# Designing a nanobody against a Terrabacteria pathogenicity locus protein

The target is the pathogenicity locus protein from the Terrabacteria group.

Target sequence: MKSELTKIPGIGNNMAEHLIKAGYPTIESLKGKSPDDVYAADCAAQGVIVDRCALYCYRLALHYADHGGQLPPNKQNWWDWKG

Starting nanobody, numbered sequentially along the chain: QLQLVESGGGLVQAGGSMRLSCAASGSISDDLMGWHRQAPGKQRELVAAIIYDATTYDDSVKGRFTISRDNTKNTVYLQMNSLKVEDTAVYYCARITESDGRQWYWGQGTQVTVSS

Co-folded model of the target and the binder:
Amino acid sequence: MKSELTKIPGIGNNMAEHLIKAGYPTIESLKGKSPDDVYAADCAAQGVIVDRCALYCYRLALHYADHGGQLPPNKQNWWDWKG
Amino acid sequence: QLQLVESGGGLVQAGGSMRLSCAASGSISDDLMGWHRQAPGKQRELVAAIIYDATTYDDSVKGRFTISRDNTKNTVYLQMNSLKVEDTAVYYCARITESDGRQWYWGQGTQVTVSS
Repeated sequence: MKSELTKIPGIGNNMAEHLIKAGYPTIESLKGKSPDDVYAADCAAQGVIVDRCALYCYRLALHYADHGGQLPPNKQNWWDWKG
Repeated sequence: QLQLVESGGGLVQAGGSMRLSCAASGSISDDLMGWHRQAPGKQRELVAAIIYDATTYDDSVKGRFTISRDNTKNTVYLQMNSLKVEDTAVYYCARITESDGRQWYWGQGTQVTVSS
């Protein structure tokens, strides 16, 4: 069964499974959340320090969820969310 | 050797507050630091964790507990407010080092007892 989370740019099957295990199983569940807190939850759920690129993916994902799938013109890729 | 030393536990009345401290050997700036607790007859459970400026909390403690750290003292804190009898447990400081990244290292634990 494919997760709707994979609709989010930069979120593949592996990252979607991370989000589900961290307690964010749907795009709706991400609305209004902090990407930093999502990243910490992911690390705690996995019992590892997840690659920091995941934090950038989560910054994009939260904006996507909060804005109906819209992203800023200059921030269409996860690497645009490093800073 | 990796060492974690918890302090600050004890007896407190329900509704009260308590601050736990965990002094770590070596720098914690890039590590995942956390607090877990184990009540009698129950499994150890995550209470809170912090990495960089990011935090996560168990739902049962959100709004009541705050994790923080002081990287200059290599110390992690757990501020516990509005304590309930259900919070009674041994609290363990836990660490995943950036260099290893794959296993929790545990302190010896500190008892927190909340009386009604």

Every structure and effect on binding here is a model's prediction, presumably a sensible estimate but never measured.

## CDR1 and CDR2 against the target's helix

What does Ile51Asn/Ala54Arg do in the binder's CDR2? It brings a large predicted loss. In the starting design, Ile51 rests against the target's Tyr39, Ala40 and Ile49, and Ala54 meets its Asp36; the variant cannot be placed reliably. Polar asparagine may suit that hydrophobic patch poorly, or arginine may be too bulky, but this step cannot separate them.

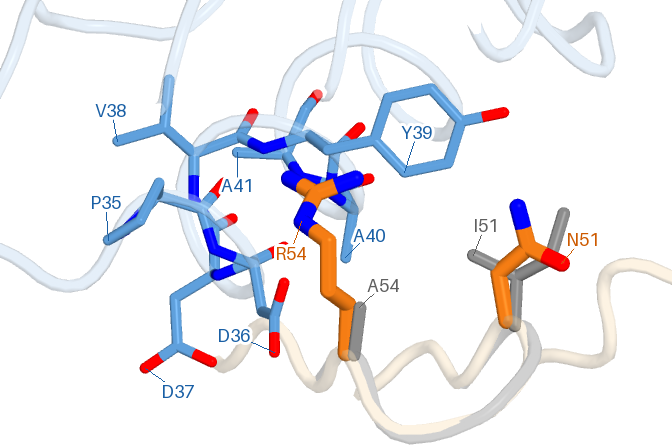
Ile51Asn/Ala54Arg is overlaid on the earlier pose, with old side chains gray, new ones orange and target residues, including Asp36, Tyr39 and Ala40, blue. Only one of the repeated predictions is pictured each time, with dashes for its possible hydrogen bonds; the text goes by what most predictions agree on, which may be fewer bonds.

How does Leu32Ile in CDR1 fare? The variant is much less likely to bind, by the model. Leucine touches the target's Cys43 and Ile49, whereas isoleucine leaves the binding arrangement uncertain. The two are equal in size and similarly hydrophobic, so shape probably matters: isoleucine branches closer to the backbone.

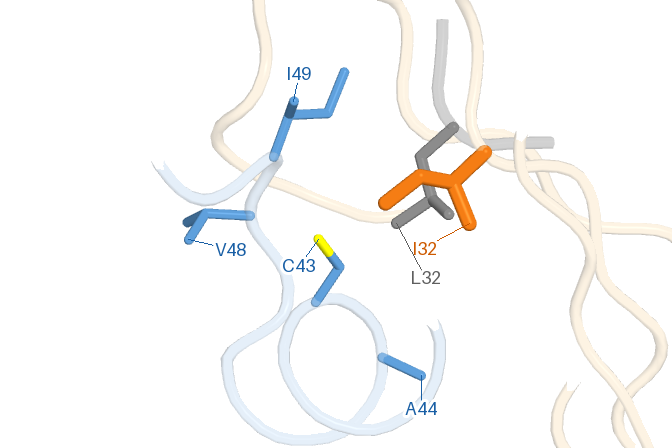
Leu32Ile is shown beside target Cys43, Val48 and Ile49.

What follows from Thr56Tyr in CDR2? It is predicted to impair binding. Threonine lies against the target's helical Ala40 and Ala41, and with tyrosine no dependable complex emerges. Alanines make a shallow surface that may offer a large ring little room.

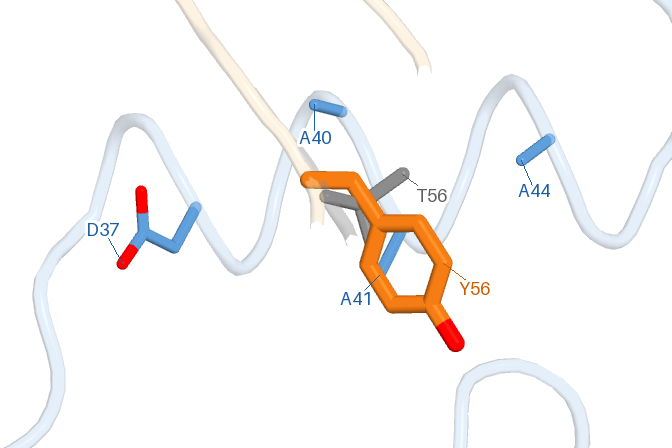
Thr56Tyr appears with target Ala40, Ala41 and Ala44.

## CDR3 and the target's loop

What happens with Ile96Gly in CDR3? Predicted binding is essentially unchanged, so the starting design remains the best design so far. Isoleucine leans on the target's Gly47, which glycine only grazes. New contacts may compensate: binder Leu32 reaches target Gly47 and Val48, and binder Leu46 reaches target Ala44.

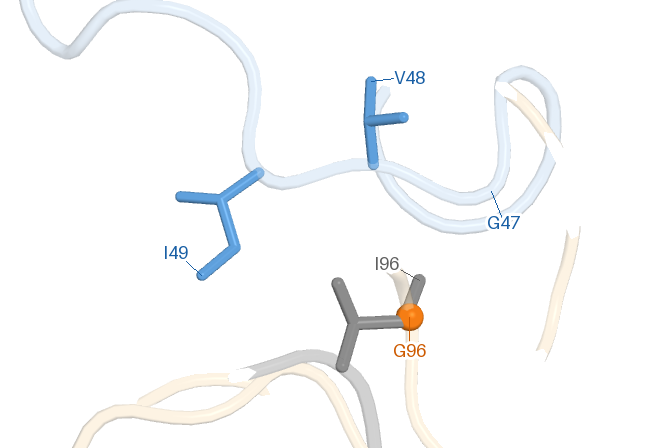
Ile96Gly faces target Gly47, Val48 and Ile49.

And Ile96Val/Glu98Tyr? This gives a predicted gain, and both substitutions are carried forward. Val96 sits against the target's Val48 and Ile49 instead of Gly47, and Tyr98 rests on Ile49, which glutamate hardly reached. Binder Leu46 also meets target Ala44, and binder Trp104 meets target Gly47. Covering the loop's hydrophobic side chains plausibly helps, though neither substitution can be credited alone.

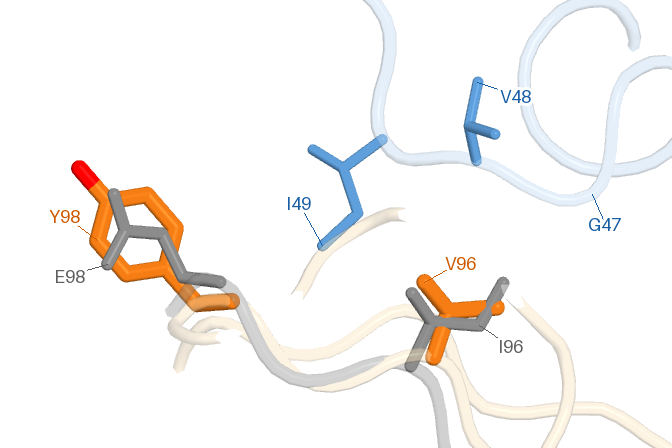
Ile96Val/Glu98Tyr is drawn with target Gly47, Val48 and Ile49.

## Around the helix and the loop's edge

How does Tyr52Leu in CDR2 compare with the best design so far? The prediction stays about level, and tyrosine is retained. Either side chain only brushes the target's Arg52, which may explain the tolerance. A new backbone hydrogen bond between binder Gly101 and target Ile49 brings no evident advantage.

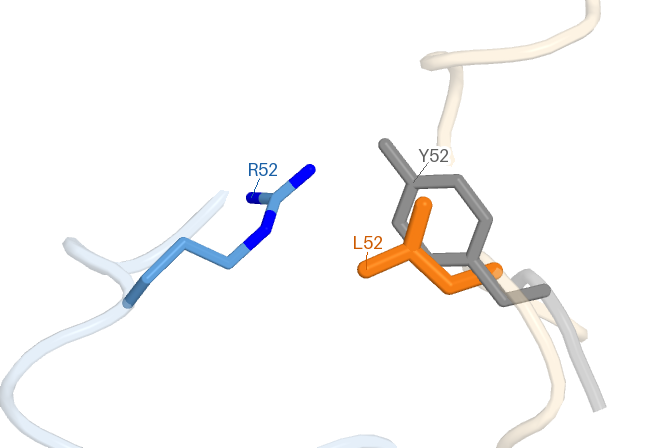
Tyr52Leu is shown near target Arg52.

What is the effect of Thr56Ala/Arg102His? The variant is about as likely to bind, by the model, and is not kept. Alanine preserves threonine's contacts with target Ala40 and Ala41, suggesting that the hydroxyl is dispensable. In CDR3, histidine skims the target's Gly47 and Val48 just as arginine does.

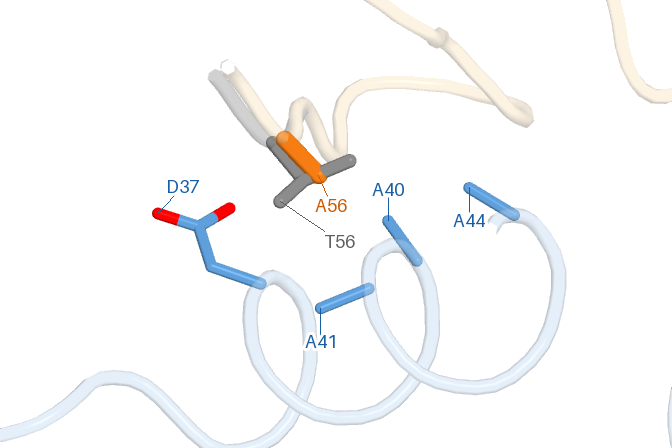
Thr56Ala appears beside target Ala40 and Ala41.

What about Arg102Val alone? A large predicted loss follows. Arginine has only glancing contact with target Gly47 and Val48, yet with valine the model finds no convincing placement. The contacts do not explain this result.

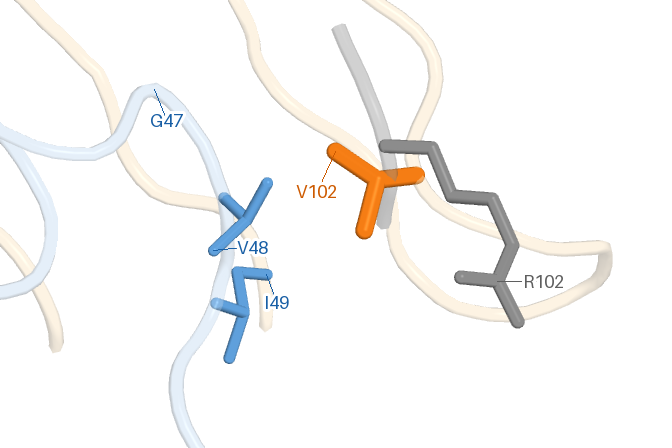
Arg102Val is overlaid on the earlier pose near target Gly47, Val48 and Ile49.

What does Thr56Tyr do now that the binder carries Val96 and Tyr98? It is predicted to impair binding severely. Tyrosine touches target Ala40 and Ala41, as threonine does, but binder Trp104 loses contact with target Ala44. Accommodating the ring may shift the binder, consistent with limited room at position 56.

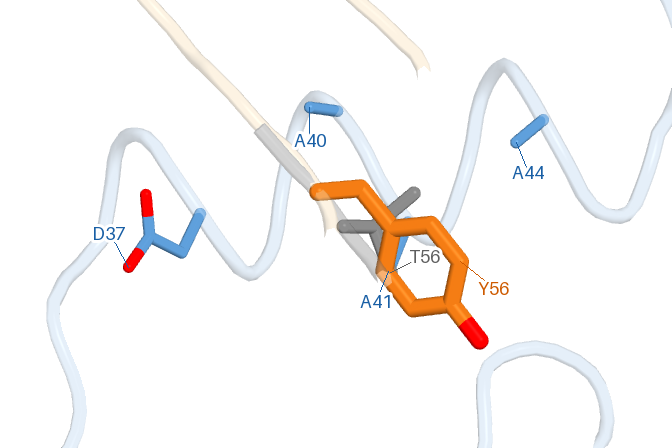
Thr56Tyr is drawn with target Asp37, Ala40, Ala41 and Ala44.

## Side chains and backbone across the CDRs

How does Ala54Tyr/Gln103Gly turn out? It is predicted to improve binding and becomes the best design so far. Alanine touches only the target's Asp36, while tyrosine also reaches its Tyr39 and Leu55. In CDR3, Gly103 forms a backbone-to-backbone hydrogen bond with target Gly47, which glutamine scarcely contacted. Glycine's flexibility may permit that approach, but either substitution could account for the gain.

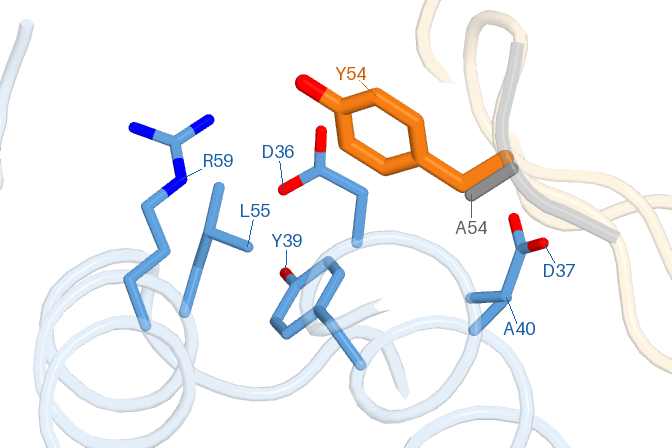
Ala54Tyr is shown with target Asp36, Tyr39 and Leu55.

What comes of Leu32Tyr/Thr56Ile? By the model, binding becomes far less likely. Beforehand, Leu32 contacts target Cys43 and Ile49, and Thr56 contacts target Ala40 and Ala41; afterward, the binder's position is unresolved. Both substitutions add bulk at positions that earlier steps showed to be sensitive, so either may crowd the interface.

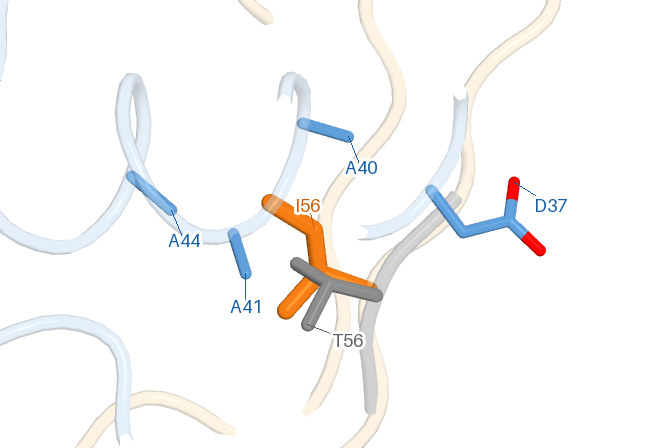
Thr56Ile is overlaid on the earlier pose beside target Ala40 and Ala41.

Where does Thr55Asp/Trp104Leu lead? It leads to a large predicted loss, with no trustworthy model of the complex. Binder Thr55 had a backbone hydrogen bond to target Asp37, while Trp104 lay against target Ala44 and Gly47 and hydrogen-bonded to the Ala44 backbone. Aspartate might repel Asp37, and leucine lacks tryptophan's broad ring and side-chain hydrogen-bond donor. Their separate effects are unknown.

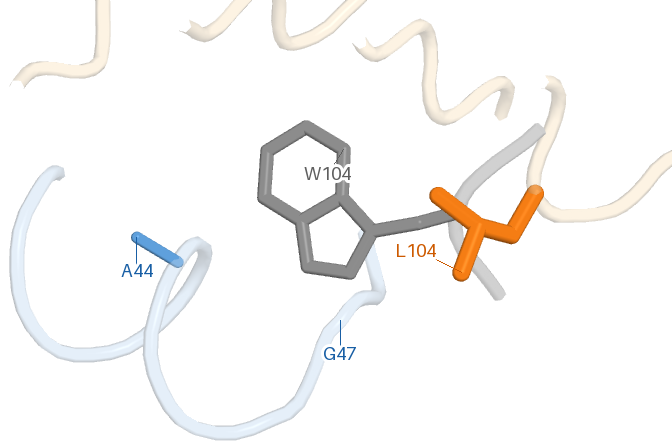
Trp104Leu is overlaid on the earlier pose near target Ala44 and Gly47.

What does Tyr54Gly do? It produces a large predicted gain and is carried forward. Tyrosine's packing against target Asp36, Tyr39 and Leu55 gives way to faint contact with Asp36, Asp37 and Ala40. Binder Asp53 now settles against target Asp36 despite their like charges, and binder Leu46 leaves target Ala44.

These contacts do not account for the improvement; perhaps glycine lets CDR2 turn more comfortably beside the helix. The result also suggests, without proving it, that Gln103Gly drove the earlier paired gain.

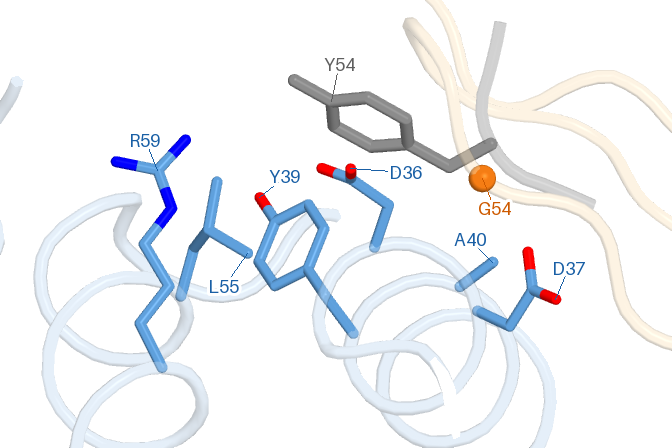
Tyr54Gly appears with target Asp36, Asp37, Tyr39, Ala40 and Leu55.

How does Leu32Ile/Gly103His compare? It is predicted to impair binding. Ile32 keeps leucine's contacts with target Cys43 and Ile49 and adds Val48, which binder Val96 loses; binder Ile51 gains target Cys43. His103 only grazes target Gly47, and the backbone hydrogen bond disappears. That loss may matter, but Leu32Ile was also unfavorable alone.

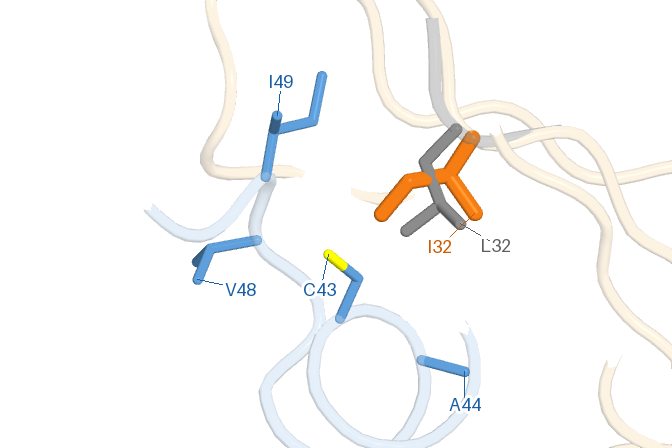
Leu32Ile is drawn with target Cys43, Ala44, Val48 and Ile49.

What results from Gly54Asn/Val96Leu? The variant is much less likely to bind, by the model. Gly54 had lightly touched the target's helix and Val96 had covered its Val48 and Ile49, but now no reliable arrangement emerges. Asparagine may constrain CDR2, or the longer leucine may fit the target's loop poorly.

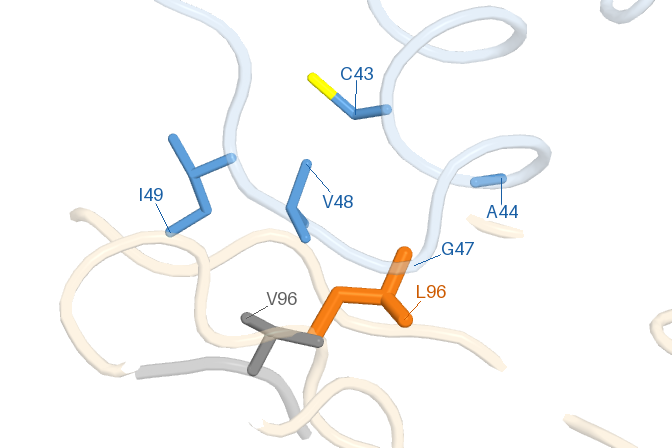
Val96Leu is overlaid on the earlier pose beside target Gly47, Val48 and Ile49.

What happens with Ile51Leu/Gly54Tyr? The predicted loss is large. Leu51 keeps target Tyr39 and Ile49 but loses Ala40, and Tyr54 presses on target Asp36 and Tyr39 where glycine made little contact. Binder Tyr52 parts from target Arg52, and binder Asp53 from target Asp36. Elsewhere, binder Leu46 meets target Ala44, Trp104 hydrogen-bonds to that residue's backbone, and Val96 reaches target Gly47. Reversing the favorable Tyr54Gly could explain the loss by itself, leaving leucine's effect uncertain.

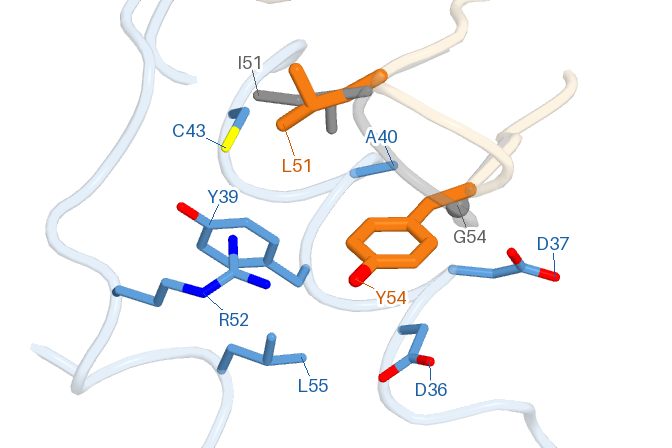
Ile51Leu/Gly54Tyr is shown with target Asp36, Tyr39, Ala40 and Arg52.

## The whole interface

The best design overall comes from the Tyr54Gly step and carries Ala54Gly/Ile96Val/Glu98Tyr/Gln103Gly relative to the start. By the model, it is far more likely to bind than the starting nanobody, and its interface is predicted with confidence.

Final sequence: QLQLVESGGGLVQAGGSMRLSCAASGSISDDLMGWHRQAPGKQRELVAAIIYDGTTYDDSVKGRFTISRDNTKNTVYLQMNSLKVEDTAVYYCARVTYSDGRGWYWGQGTQVTVSS

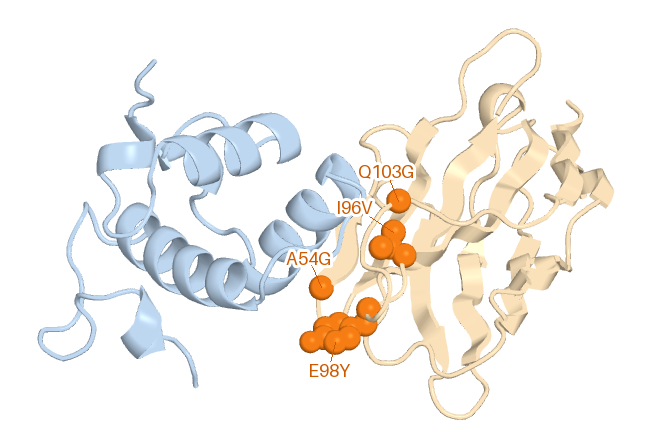
The final complex has the target in pale blue and the binder in pale orange, with orange spheres marking side chains that differ from the start.

The predictions favor hydrophobic side chains of well-matched shape across the target's helix and adjoining loop. Binder Leu32 covers target Cys43 and Ile49, and binder Ile51 covers target Tyr39, Ala40 and Ile49. Binder Val96, favored together with Tyr98, lies on target Val48 and Ile49, while the broad ring of binder Trp104 spans target Ala44 and Gly47.

Where the chains approach closely, the predictions favor small binder residues: glycine over tyrosine at 54, threonine or alanine at 56, and probably glycine at 103. Backbone hydrogen bonds from binder Gly103 to target Gly47 and from binder Thr55 to target Asp37 appear worth preserving.

The clearest substitutions to avoid, by the model, are Leu32Ile, Thr56Tyr and Arg102Val, each unfavorable alone. Asparagine at 51, aspartate at 55 and leucine at 96 or 104 are suspect, though seen only in pairs. On this target, added contact does not reliably improve predicted binding, and fit appears to matter more than bulk.